# Mutating a helical minibinder against a CheW-like protein

The target was a bacterial protein containing a CheW-like domain. Its binding site combined a proline-rich loop, neighbouring strands and a helix with a largely hydrophobic face.

Target sequence: MNILVFKLGQRSFGLELGYVCEVLRLGQVTPVPFAPPTLLGAMHVRGQVLPVVDLAPLLGEGASPPSIGATCLRSQVESDHLLLHVGRVEEVIDVDDTDESAPQSARPGLVERVQPTARGPLPLLSPEAVLAKLSEQLQEALAWLHPDPEQRAAPRGGA

The starting binder, an 85-residue helical design: SEEVRRAVREFPEGVKGVREIEDALEEMRRAGLDMREVLELAREELRESIRRLKKLWGDNPSGIVKKLIEINERVVEYLEEKLRQ

Nothing was tested at the bench, so all structures and effects on binding were computed predictions. Each candidate was built from and compared with the best design so far, called the reference.

## Val18→Leu

Val18→Leu, in binder helix 2, was predicted to be harmful. Valine had nestled against target Ala141, Trp144 and Leu145, whereas leucine reached only Leu145. The longer side chain probably fitted this patch less well, and the starting design remained the reference.

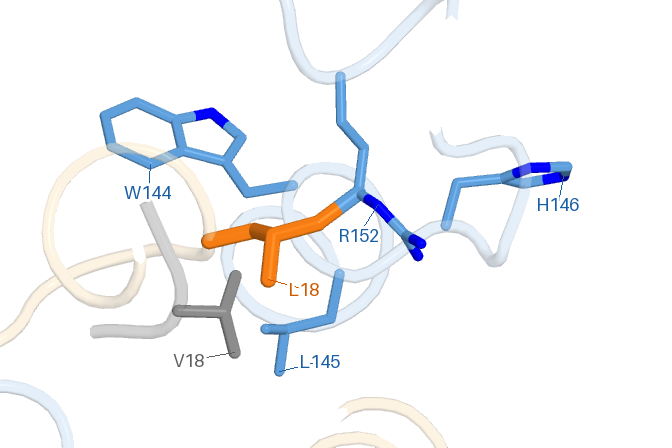
Val18→Leu beside target Trp144 and Leu145, with the old side chain gray, the new one orange and target residues blue. Only one of the repeated predictions is pictured each time, with dashes for its possible hydrogen bonds; the description keeps to bonds found in a majority of the models.

## Lys66→Arg + Ile71→Val

Together, Lys66→Arg + Ile71→Val in binder helix 4 were predicted to be helpful. Neither residue at position 66 made steady contact with the target. Valine at 71 kept isoleucine's contacts with target Ala141 and Leu142 but gave up Leu138.

Elsewhere, binder Trp57 gained a hydrogen bond to the backbone of target Val49, and binder Ser62 gained one to target Asp80. The smaller side chain may have let the binder settle differently, although neither mutation was tried alone. This candidate became the reference.

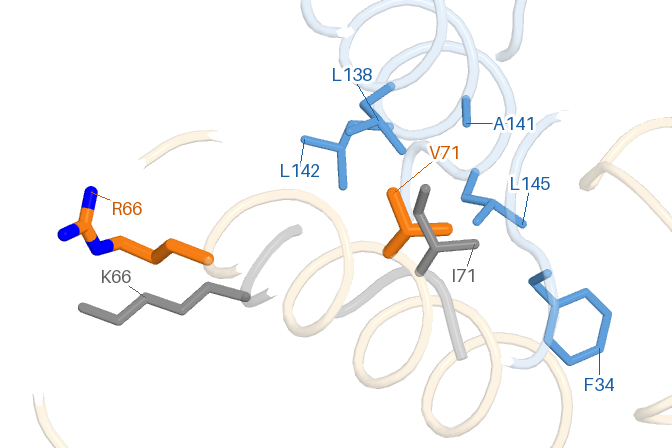
Lys66→Arg + Ile71→Val, with target Phe34, Leu138, Ala141 and Leu142.

## Gly14→Asn

The prediction for Gly14→Asn, in binder helix 1, was neutral. Neither residue engaged the target steadily, so the added amide apparently had no partner there. Glycine stayed.

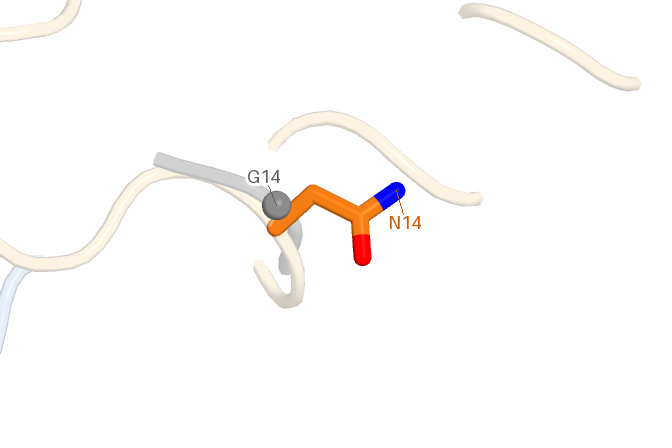
Gly14→Asn, with no target residue near enough to be drawn.

## Tyr78→Trp

Tyr78→Trp, in binder helix 4, was predicted to be harmless but no improvement. Tyrosine had grazed target Leu145 and Arg152, while the larger ring rested against Trp144 and Leu145. Hydrogen bonds to target Val49 and Ser135 disappeared elsewhere, perhaps offsetting the added packing. The mutation was not kept.

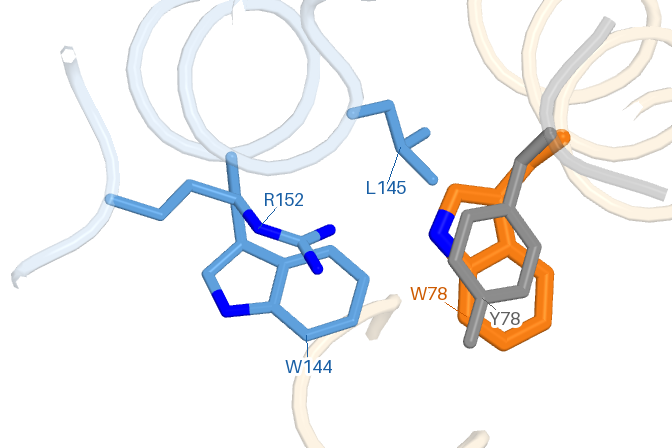
Tyr78→Trp near target Trp144, Leu145 and Arg152.

## Ile21→Trp

In binder helix 2, Ile21→Trp was predicted to be harmful and was dropped. Both side chains met target Phe34, but binder Asn72 lost its packing against target Pro33. The bulky indole may have crowded the loop.

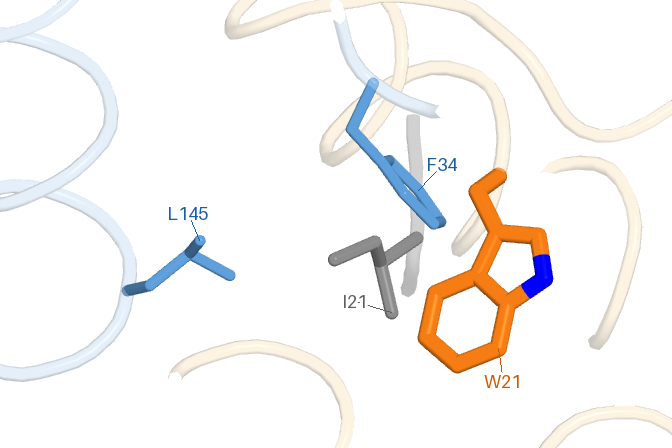
Ile21→Trp with target Phe34 and Leu145.

## Gly63→Ser

Gly63→Ser, in binder helix 4, made no appreciable predicted difference. Glycine's backbone had hydrogen-bonded to target Asp80. Serine also bonded to that residue, but the backbone of binder Ile64 stopped doing so. The hydroxyl seemed merely to rearrange an existing polar contact, and the reference stood.

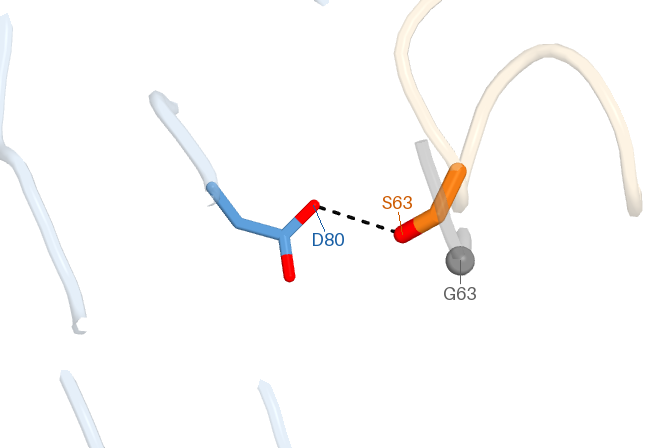
Gly63→Ser next to target Asp80.

## Gly17→Asp

Gly17→Asp, in a binder loop, was predicted to be harmless. Glycine had brushed target Phe34 and Ala35, and aspartate made no lasting contact. Those nonpolar side chains presumably offered a carboxylate nothing, and the mutation was left behind.

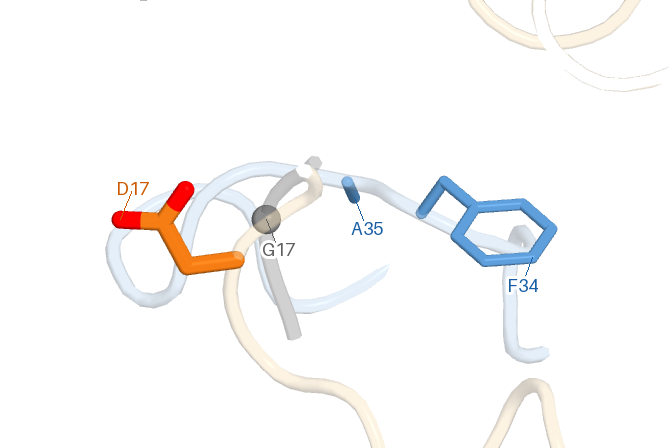
Gly17→Asp with target Phe34 and Ala35.

## Leu53→Asn

The candidate carrying Leu53→Asn in binder helix 3 was predicted to be on a par with the reference. Leucine's contact with target Val32 gave way to glancing contacts with Thr30 and Pro31. Binder Trp57 and Ile64 gained packing while hydrogen bonds to target Val49 and Asp80 were lost, possibly an even trade. The reference was unchanged.

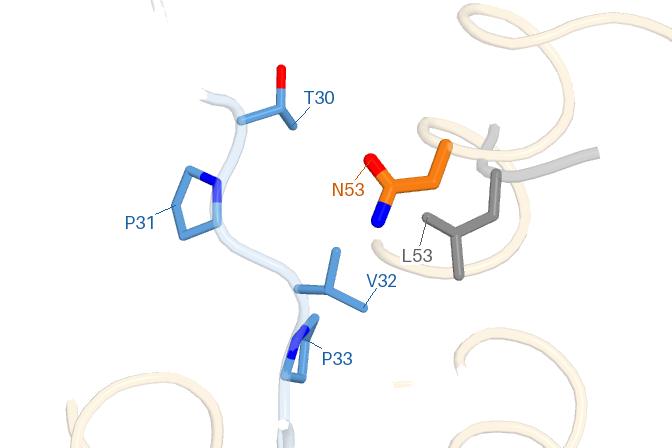
Leu53→Asn along target Thr30, Pro31, Val32 and Pro33.

## Ile64→Asn + Val71→Tyr

Ile64→Asn + Val71→Tyr, both in binder helix 4, were predicted to be severely harmful. Ile64 had lain among target Leu131, Leu134, Ser135 and Leu138, and Val71 against target Ala141 and Leu142. The mutant could not be placed reliably on the target and was discarded. A polar amide among leucines and a large ring in a small space were both plausible causes, but their effects could not be separated.

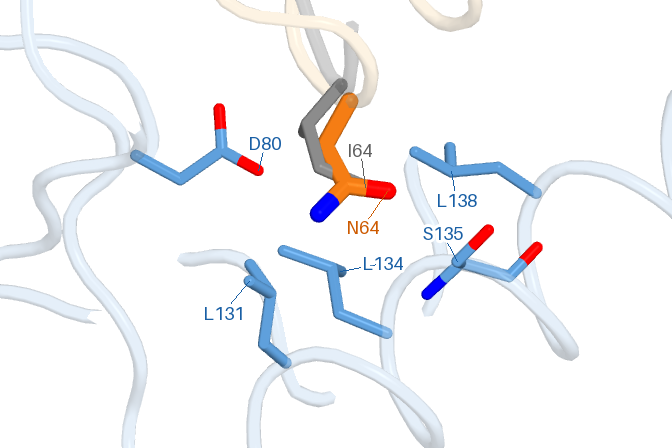
Ile64→Asn with target Asp80, Leu131, Leu134, Ser135 and Leu138.

## Lys67→Tyr

A harmful effect was predicted for Lys67→Tyr in binder helix 4. Lysine had hydrogen-bonded to target Ser135 and leaned on Leu138. Tyrosine touched target Leu138, Gln139 and Leu142, bonding to Gln139 instead. These broader contacts did not readily explain the decline, and lysine was retained.

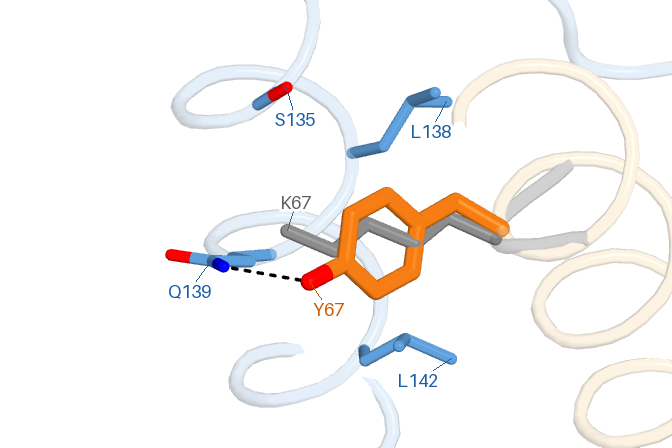
Lys67→Tyr beside target Ser135, Leu138, Gln139 and Leu142.

## Arg19→Lys

Arg19→Lys, in binder helix 2, was predicted to be neutral and was not adopted. Both residues lay against target Trp144, suggesting that either long, positively charged side chain suited its ring.

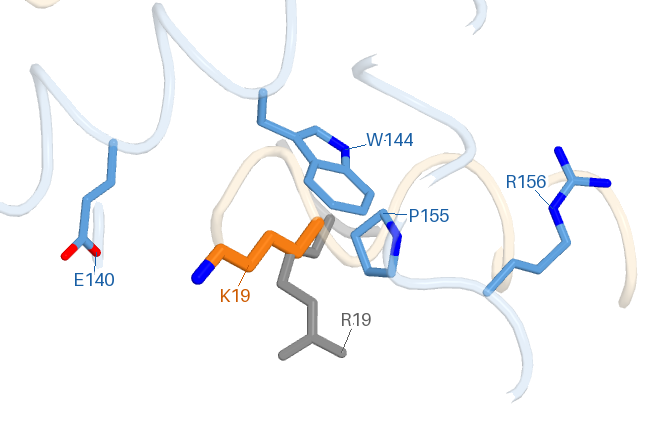
Arg19→Lys with target Glu140, Trp144, Pro155 and Arg156.

## Pro12→Leu

Pro12→Leu, in binder helix 1, was predicted to be helpful. Proline had only skimmed target Pro33 and Phe34, whereas leucine settled against Phe34, and binder Lys16 gained a contact with target Pro37. Leucine probably covered the aromatic ring better, and it also generally suits a helix better than proline. The mutation joined Arg66 and Val71 in the reference.

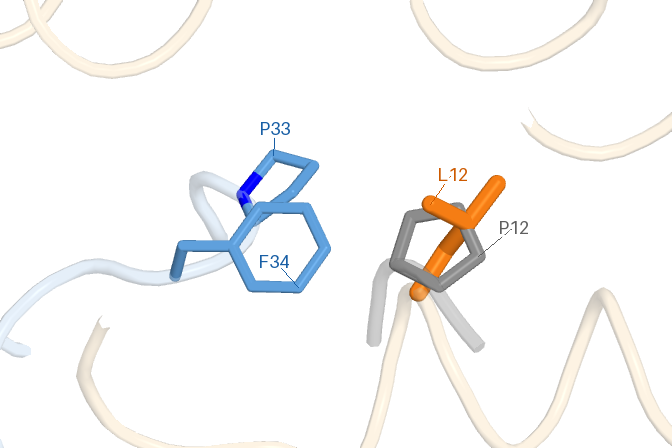
Pro12→Leu near target Pro33 and Phe34.

## Tyr78→Leu

For Tyr78→Leu, in binder helix 4, the predicted effect was negligible. In the current reference, tyrosine contacted target Leu145 and Arg152, while leucine scarcely reached Leu145. As with tryptophan, the result suggested that packing here mattered little. Tyrosine remained.

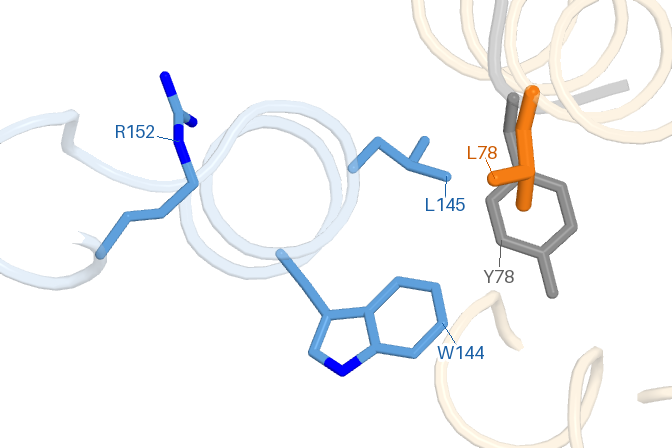
Tyr78→Leu with target Trp144, Leu145 and Arg152.

## Arg74→Lys

Arg74→Lys, in binder helix 4, was predicted to be harmless, with no gain to carry forward. Both side chains lay along target Leu142 and Leu145, probably using the hydrocarbon stretch they have in common.

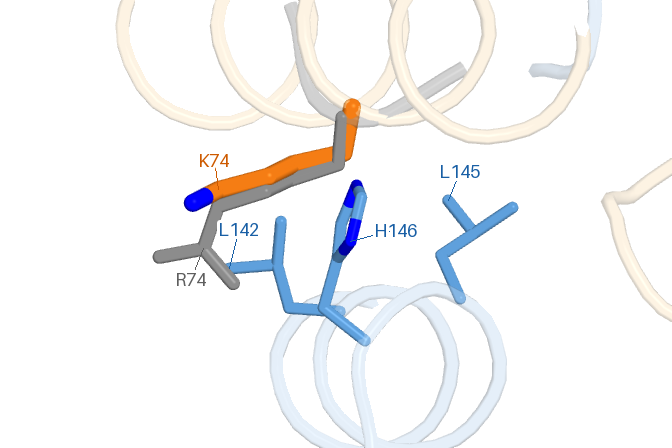
Arg74→Lys beside target Leu142, Leu145 and His146.

## Leu53→Lys

In binder helix 3, Leu53→Lys was predicted to be helpful and entered the reference. Lysine preserved leucine's contact with target Val32, and binder Asn60 gained one with target Gly47. Unlike the shorter asparagine, lysine may have supplied nonpolar contact while leaving its polar tip in water, though the contacts alone did not establish why it beat leucine.

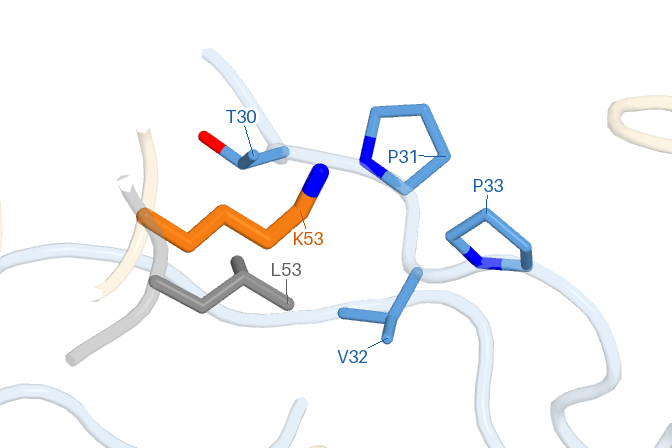
Leu53→Lys along target Thr30, Pro31, Val32 and Pro33.

## Leu12→Ile + Val75→Lys

The pair Leu12→Ile + Val75→Lys, in binder helices 1 and 4, was predicted to be very harmful. Both original residues had touched target Phe34, and Val75 also met target Leu145. No dependable binding arrangement emerged, and the candidate was rejected. Burying a charge between hydrophobic residues was a likely cause, but the altered branching at position 12 could also have contributed.

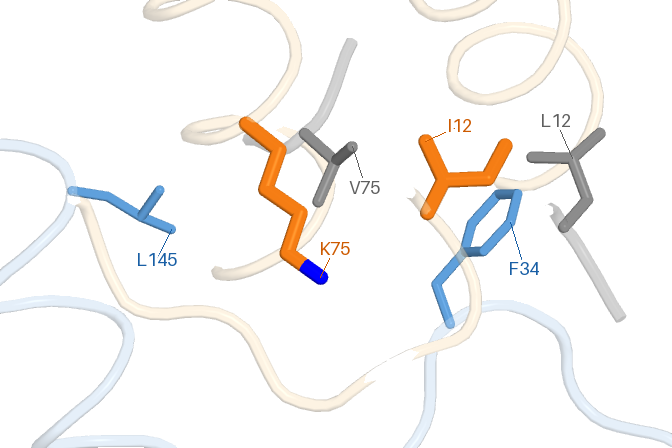
Leu12→Ile + Val75→Lys with target Phe34 and Leu145.

## Trp57→Tyr

Trp57→Tyr, in binder helix 3, was predicted to be harmful. Tryptophan had spanned target Thr30, Ala42 and Val49, whereas tyrosine held only Val49, and binder Asn60 lost touch with target Gly47. The smaller ring apparently covered too little of this surface, so tryptophan stayed.

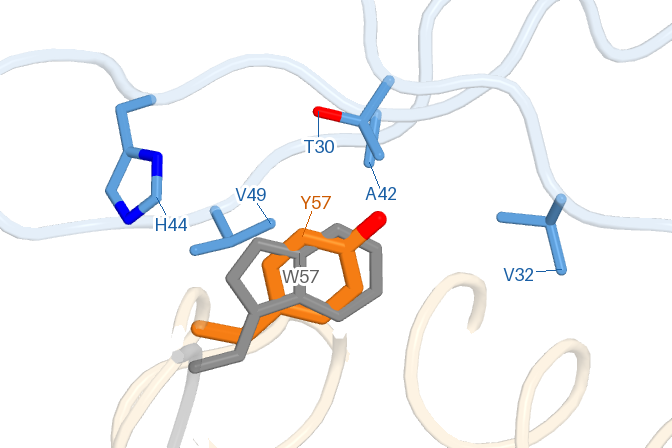
Trp57→Tyr near target Thr30, Ala42, His44 and Val49.

## Asn72→Tyr

With Asn72→Tyr in binder helix 4, the predicted effect was harmful. Asparagine had hydrogen-bonded to the backbone of target Pro33. Tyrosine spread over target Val32, Pro33 and Phe34 without that bond, and binder Gly17 lost its backbone bonds to target Phe34 and Ala35. New contacts elsewhere, including a backbone bond from binder Val15, seemingly failed to compensate. The mutation was set aside.

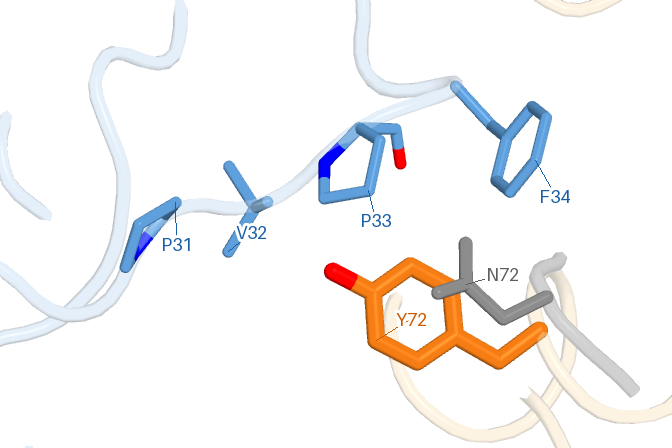
Asn72→Tyr with target Pro31, Val32, Pro33 and Phe34.

## The resulting design

The best design carried Pro12→Leu + Leu53→Lys + Lys66→Arg + Ile71→Val and was predicted to be a large improvement on the start.

Final sequence: SEEVRRAVREFLEGVKGVREIEDALEEMRRAGLDMREVLELAREELRESIRRKKKLWGDNPSGIVRKLIEVNERVVEYLEEKLRQ

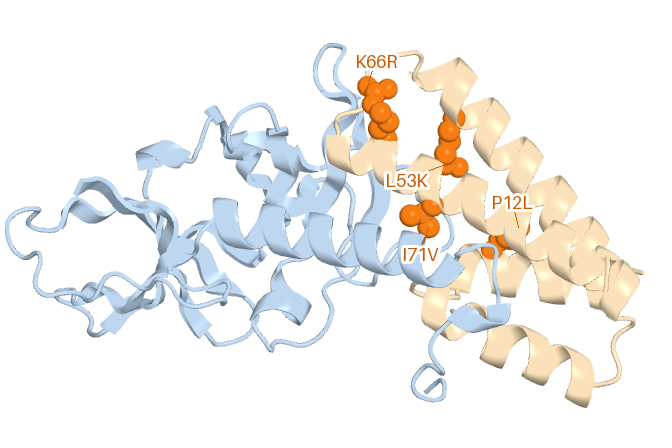
The final complex, with the target pale blue, the binder pale orange and side chains that differ from the start as orange spheres.

## What this target wanted from a binder

The predictions favored a hydrophobic collar around target Phe34, formed by binder Phe11, Leu12, Val15, Ile21, Leu46 and Val75. Along the target helix, they favored aliphatic binder residues: isoleucine at 64 and compact valines at 18 and 71, the last assessed only alongside Arg66. Elsewhere on the binder, they preferred a broad tryptophan at 57 over the target strands, lysine at 53 and 67, and asparagine at 72 to bond with the target loop's backbone. Binder positions 14, 17, 19, 63, 74 and 78 tolerated the replacements tried without benefit.

The predictions disfavored extra bulk at binder positions 18 and 21 and tyrosine at 57, 67 or 72, even where it touched more of the target. The largest predicted losses came from paired mutations that included a polar or charged residue at 64 or 75, which argued for keeping both positions hydrophobic.